Researcher: The target is the chaperone protein TorD from Budviciaceae: MSQDQQLALICQHRATIYAWFSGLFAKELDADGIARLHSAAVGQWLASLADEPSLAAAVNQFQQSLSALNLRQDAVLELSADFAGLFLMPKPVETQPYASVHTSGDATPKFKQQSCTDMQAQLAQLGLSLNSAFKEPEDHLAVLLELISYLAYAVAEQEKNSQPLLVLQKQQIELLLSWLPAFSQACRQHDPFGFYASLANMMVTFIQADRLWLAENQNNLVH

The starting minibinder is: MKKDDLSITIERLILLRKGDEPPEWSAVVKDEKVYGAYRVKADTEEEAEEKAIEKFEEYLEEL

The predicted pose of the binder on its target:
Amino acid sequence: MSQDQQLALICQHRATIYAWFSGLFAKELDADGIARLHSAAVGQWLASLADEPSLAAAVNQFQQSLSALNLRQDAVLELSADFAGLFLMPKPVETQPYASVHTSGDATPKFKQQSCTDMQAQLAQLGLSLNSAFKEPEDHLAVLLELISYLAYAVAEQEKNSQPLLVLQKQQIELLLSWLPAFSQACRQHDPFGFYASLANMMVTFIQADRLWLAENQNNLVH
Amino acid sequence: MKKDDLSITIERLILLRKGDEPPEWSAVVKDEKVYGAYRVKADTEEEAEEKAIEKFEEYLEEL
């Protein structure tokens, strides 16, 4: 397998992981969503992620929290309440899933922020816009994750020179990691069940590993 | 290939749109032995399902 073919396969895998996290932070889980999380396919996929030593503890903790949903009387209602309490309420501020909240000190998403304006410009340069059915600002965590997924998928399809796309991914990952570790810590402090806390921890752990992979891959291209 | 033998799931709506193109959907289509994962552009979920099934059937005909 050539290095270009190996890069494409890795980036397709990375794109899938970022899209999966994006979907889980984009909105509440319904009954079908919870059933998909318990499916044999997702279970096998999570087990394969746990084979990576740097991810194993975080993935195992998430799998435990996922299994614990079977102990709840009404998992759909209870997870929906947890999602709303962490991500949709004005407080706690530290768990709000917007880059602008963590860089400005302003807790309200109704005001346009510099990071939201920067994201609008970045999307426009790529010929992209936010789907109007998603009623969140452009600096929402789900949008940031999906942008990285889009860029990784573009590398996998080999539609463009891969180096500029990898540089953009690195830039977006650094933006995320400037605030996501604190976001994940806040989720652990405020999530009463721990499902979203374990999900956030797994996401941050993965993004940290991905940053290292990108740094190694970029250094290897210089020679 | 009969529809009754297929399972189709629309996993999610893709949040980012390219230009004025229709919304993009992530879909999985499978039968007993083979599965395919697709991104399809469609104005409705029903159209997305139809396009994903069509792609899966084209793949099966090439086997």

Modeller: All structures and binding effects here are computed predictions, not measurements.

Researcher: Estimate whether R17→Y + K18→L in the binder improves, impairs or maintains binding.

Modeller: It is predicted to impair binding. In the binder's loop, R17 pairs backbone to backbone with target S129 and touches target N131, while K18 rests on target L128. The variant has no reliable placement, so the starting sequence remains the working design.

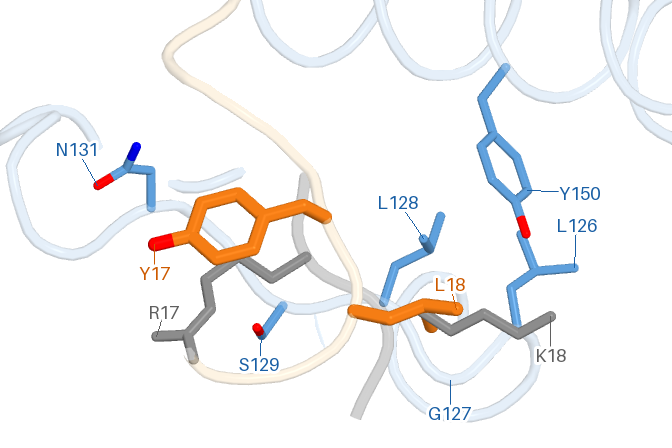
R17→Y + K18→L near target L128, S129 and N131, with old side chains gray, new ones orange and target residues blue. These views use one predicted model apiece and draw its polar contacts as dashes; the discussion ignores those that don't recur across predictions.

Researcher: Does the E24→F variant lose affinity for the target?

Modeller: No, predicted affinity is preserved. In the binder's second strand, glutamate has no stable contact, whereas phenylalanine meets target Y150. That aromatic contact brings no clear benefit, and the substitution is not kept.

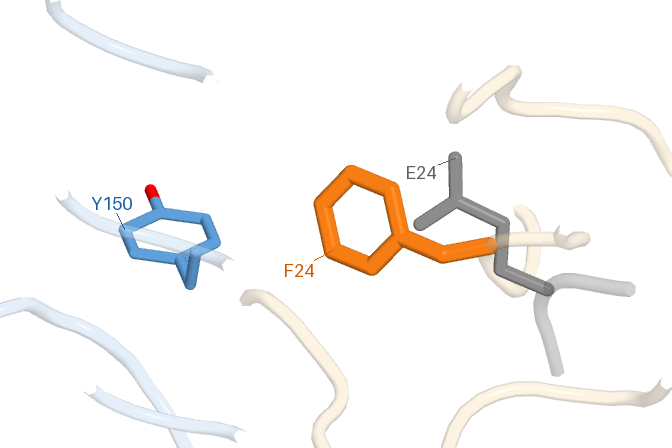
E24→F beside target Y150.

Researcher: Would the binder bind better or worse after R17→L + P23→S?

Modeller: Worse, the prediction suggests. Both original loop residues touch target N131, the proline only faintly. The variant's position is uncertain, so its contacts cannot explain the decline.

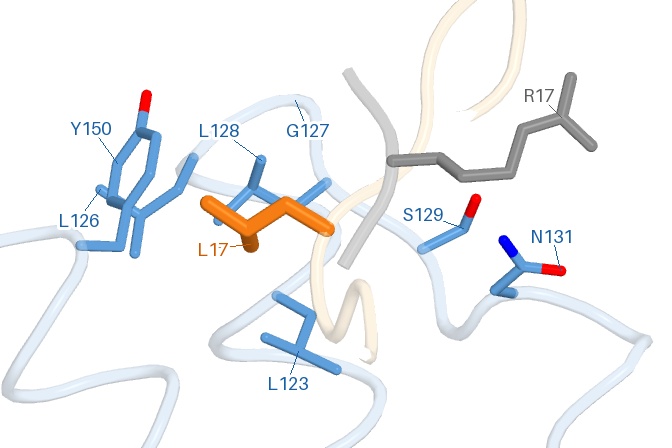
R17→L, overlaid on the earlier pose, near target S129 and N131.

Researcher: Tell me whether E11→R + K18→R tends to improve or spoil binding.

Modeller: It tends to spoil predicted binding. Binder E11, in the first strand, grazes target R36, so arginine there might be repelled. That is only an inference, since binder K18 changes too and no dependable pose emerges.

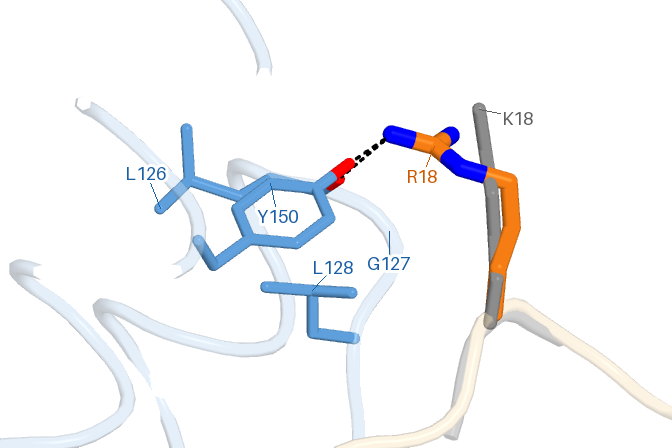
K18→R near target L128 and Y150.

Researcher: Estimate what L16→Y + R17→Y does to binding.

Modeller: It is expected to maintain binding, in a shifted pose. Binder L16 originally nestles among target L123, L130, E146 and L147. Now binder Y16 takes over the backbone pairing with target S129, binder Y17 hydrogen-bonds to target Y150, and binder I14 replaces L15 against target N131 and F134. The loop seems to slide by one residue. The pair is not kept.

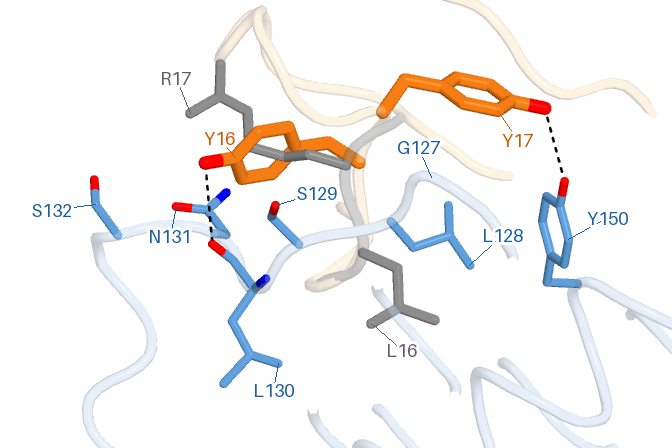
L16→Y + R17→Y near target S129, N131 and Y150.

Researcher: Does P23→R cost affinity?

Modeller: Yes, predicted affinity falls, and the binder cannot be placed reliably. This loop proline only brushes target N131, so its value may lie in restraining the binder's backbone.

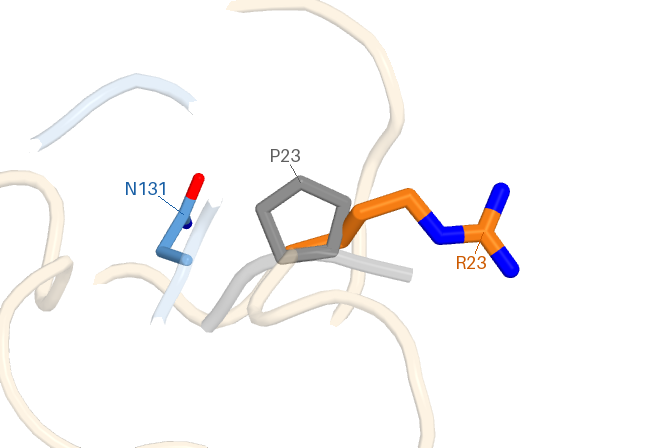
P23→R, overlaid on the earlier pose, near target N131.

Researcher: Would binding be better or worse after K55→L?

Modeller: Neither, it is predicted to be similar. At this position in the binder's helix, neither lysine nor leucine steadily contacts the target. Lysine stays.

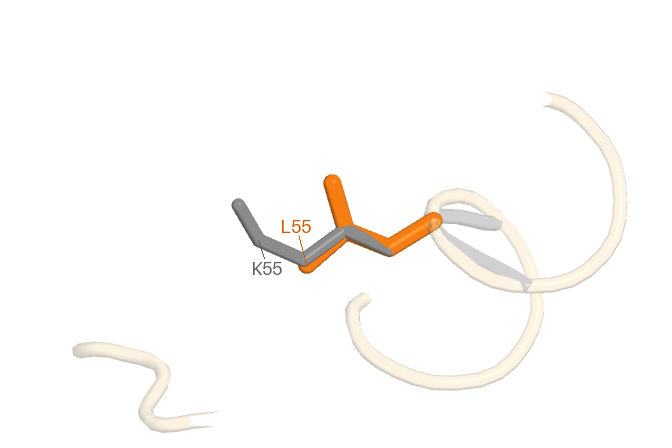
K55→L, with the old binder overlaid on the new pose and no target residue close enough to draw.

Researcher: Does R17→Y + K18→W tend to improve or spoil binding?

Modeller: It tends to spoil modelled binding, leaving no trustworthy pose. Two bulky rings may fit poorly where the binder's loop runs along target L128 and S129, though this trial cannot separate their effects.

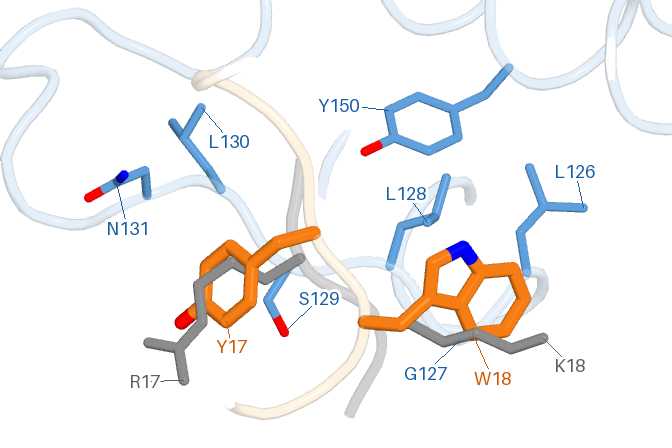
R17→Y + K18→W near target L128, S129 and N131.

Researcher: Estimate whether I14→A + P23→T improves, impairs or maintains binding.

Modeller: It likely maintains predicted binding, though the pose is doubtful. Both original loop residues skim target N131, and the isoleucine also skims target E146. Neither substitution is carried forward.

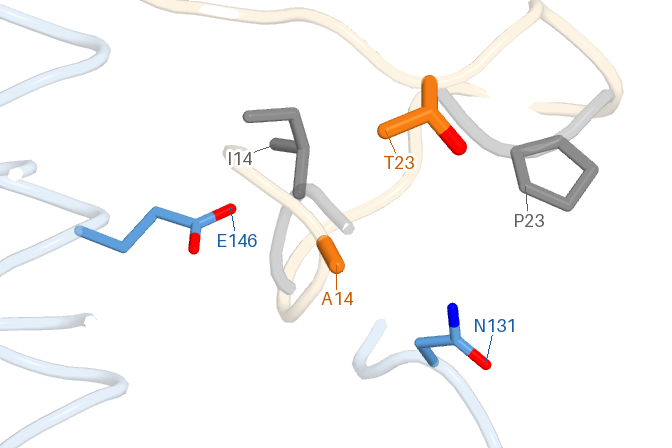
I14→A + P23→T near target N131 and E146.

Researcher: Does the R17→H + R39→K variant lose affinity?

Modeller: No, computed affinity is about the same. Binder R39, in the third strand, has only marginal contact with target S149 and Y153. Without a reliable pose, it is unclear whether histidine preserves the loop's pairing with target S129. The working design stands.

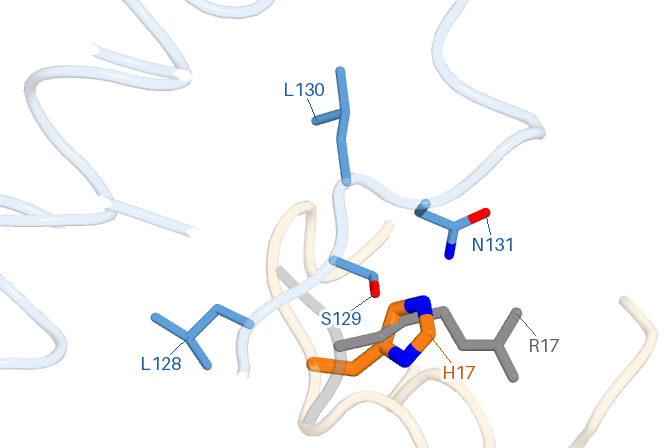
R17→H near target S129 and N131.

Researcher: Would the binder bind better or worse after R12→E + K30→R?

Modeller: Far better, by prediction, and this becomes the working design. Binder position 12, in the first strand, gives up its salt bridge to target E146, while the new R30 in the second strand lightly touches target Q44 and S48. The pose shifts: binder S7 hydrogen-bonds to target Q44, and binder T9 settles against target A41 and V42. Losing the bridge may free the strands to lie along the target's helices, but neither substitution can be credited alone.

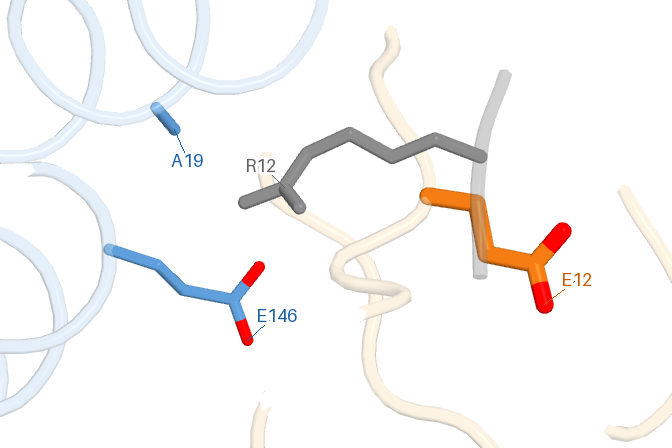
R12→E near target A19 and E146.

Researcher: Tell me whether G19→E + A37→N tends to help or harm binding.

Modeller: It harms predicted binding badly. Binder loop position 19 grazes target G127 either way. In the third strand, alanine contacts target Q12, while asparagine also reaches target H13 and hydrogen-bonds to target T16. However, backbone hydrogen bonds from binder position 37 to target Q12 and from binder I14 to target E146 disappear, perhaps outweighing the additions.

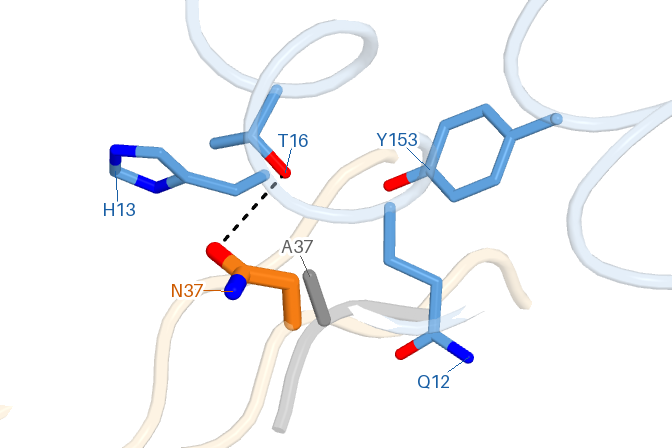
A37→N near target Q12, H13 and T16.

Researcher: Estimate the effect of L13→Y on binding.

Modeller: It is expected to impair it greatly. This loop leucine only brushes target A19 and E146. Tyrosine lies against both and target Y150, and hydrogen-bonds to target S149. Yet binder K18 and S26 lose their hydrogen bonds to target Y150 and Y153, respectively, so the larger ring may disturb the surrounding fit.

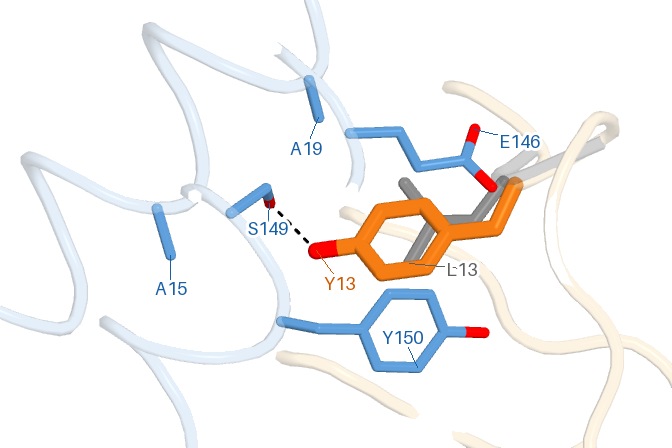
L13→Y near target A19, E146, S149 and Y150.

Researcher: Does the R17→Q + A27→Y variant lose affinity?

Modeller: Yes, the predicted loss is large, with no dependable pose. Binder A27, in the second strand, just reaches target T16 and Y153. Tyrosine might crowd them, but the loop substitution beside target S129 could also be responsible.

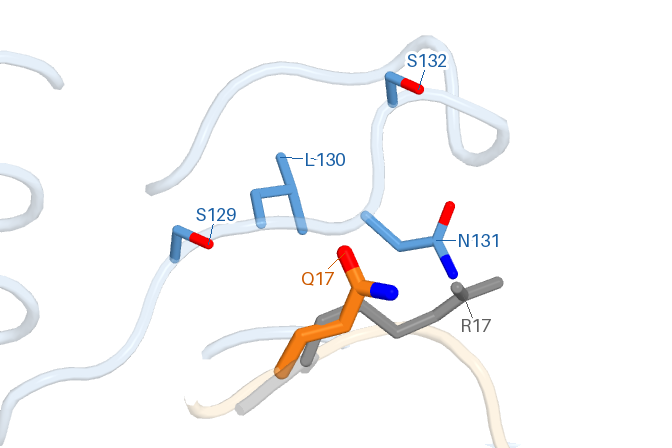
R17→Q near target S129 and N131.

Researcher: Would binding be better or worse after L15→I + R17→A?

Modeller: Worse, according to the prediction. Isoleucine occupies the loop leucine's pocket, lined by target A26, F134, A142 and V143, but loses the backbone hydrogen bond to target E146. Alanine keeps the pairing with target S129 but no longer touches target N131. Binder I14 loses backbone hydrogen bonds too, suggesting a less well seated loop.

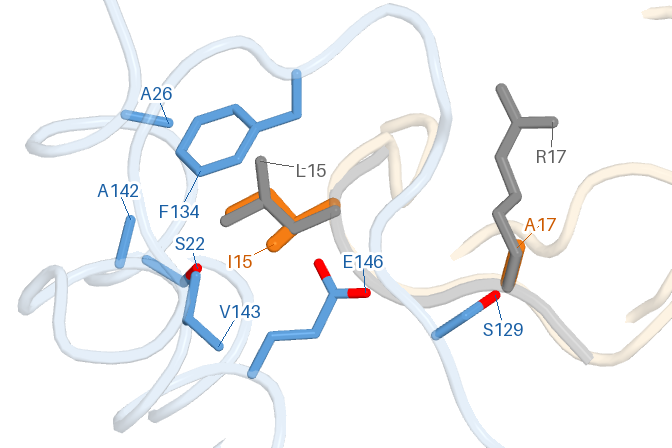
L15→I + R17→A near target S129, F134, V143 and E146.

Researcher: Does R39→F tend to improve or spoil binding?

Modeller: It tends to improve predicted binding, and joins the working design. Before the substitution, this third-strand arginine contacts target Y150 and Y153 and forms a salt bridge with target E157. Phenylalanine instead fits among target A15, T16, S149 and Y153, its backbone hydrogen-bonding to that tyrosine. Burying a nonpolar ring between the target's helices plausibly outweighs the lost bridge.

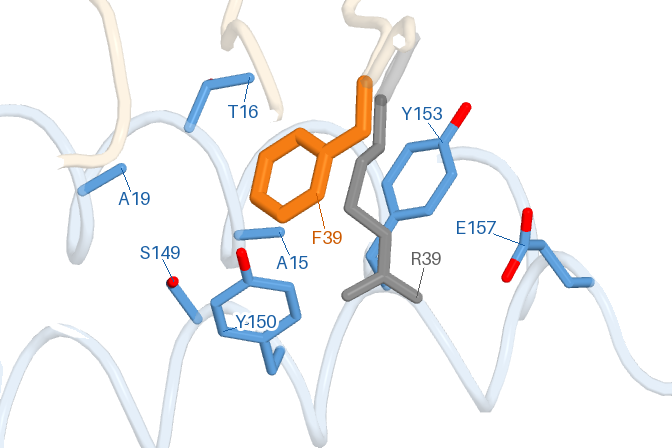
R39→F near target A15, T16, S149, Y153 and E157.

Researcher: Estimate whether L16→E improves, impairs or maintains binding.

Modeller: It is predicted to impair it severely. The loop leucine fills a largely hydrophobic pocket including target L123, L128, L130, L147 and Y150. Glutamate leaves it to hydrogen-bond with target S129 and N131. Burying a negative charge beside target E146 is probably costly. Tyrosine also leaves this pocket in the earlier trial, without penalty, but it has a partner substitution and a different working design.

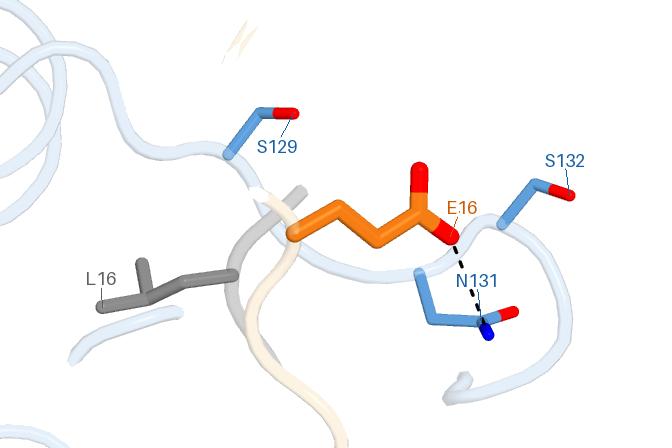
L16→E, with the old binder overlaid on the new pose, near target S129, N131 and S132.

Researcher: Does the L13→W + R17→I variant lose affinity?

Modeller: Yes, computed affinity drops sharply. Binder L13 now sits against target A19, E146 and Y150, where tryptophan, like tyrosine, may be too large. With binder R17 also replaced and the placement uncertain, that remains tentative.

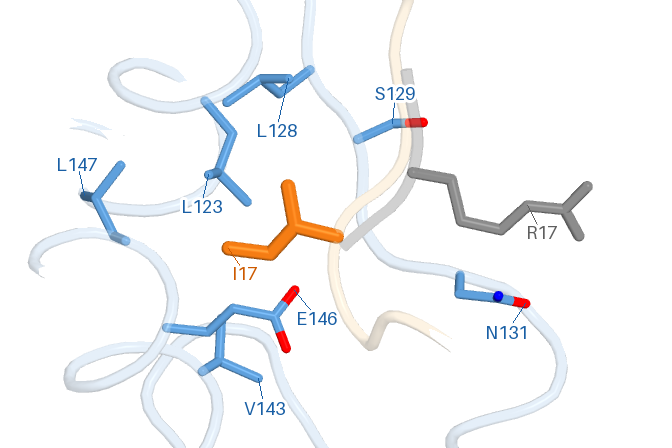
R17→I near target L128, S129 and N131.

Researcher: Which design is best overall?

Modeller: The one carrying R12→E + K30→R + R39→F. It is predicted to bind far better than the start, with a confidently modelled interface: MKKDDLSITIEELILLRKGDEPPEWSAVVRDEKVYGAYFVKADTEEEAEEKAIEKFEEYLEEL

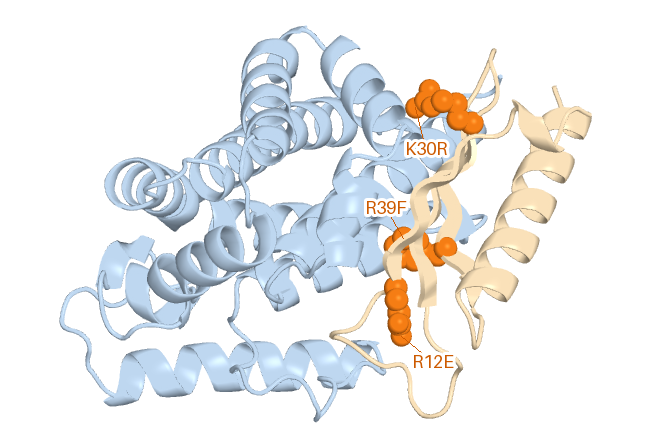
The final complex, with the target pale blue, the binder pale orange and the side chains from R12→E + K30→R + R39→F as orange spheres.

Researcher: What does this target want from a binder?

Modeller: The predictions favor a loop that pairs its backbone with target S129 and N131 and supplies two leucines: binder L15 beside target F134 and V143, and binder L16 beside target L123 and L147. They also favor strands lying across the target's helices, with the aromatic binder F39 against target A15 and Y153, small residues at binder positions 9 and 37, and polar binder S7 and R30 hydrogen-bonding to target Q44 and S48. Binder E12 and R30 are supported only as a pair.

In the binder, the predictions argue against large rings at 13, negative charge at 16 and arginine in place of P23. Keeping R17 looks prudent, although it is never substituted alone. Extra local contacts are not enough, especially when the loop loses its backbone hydrogen bonds.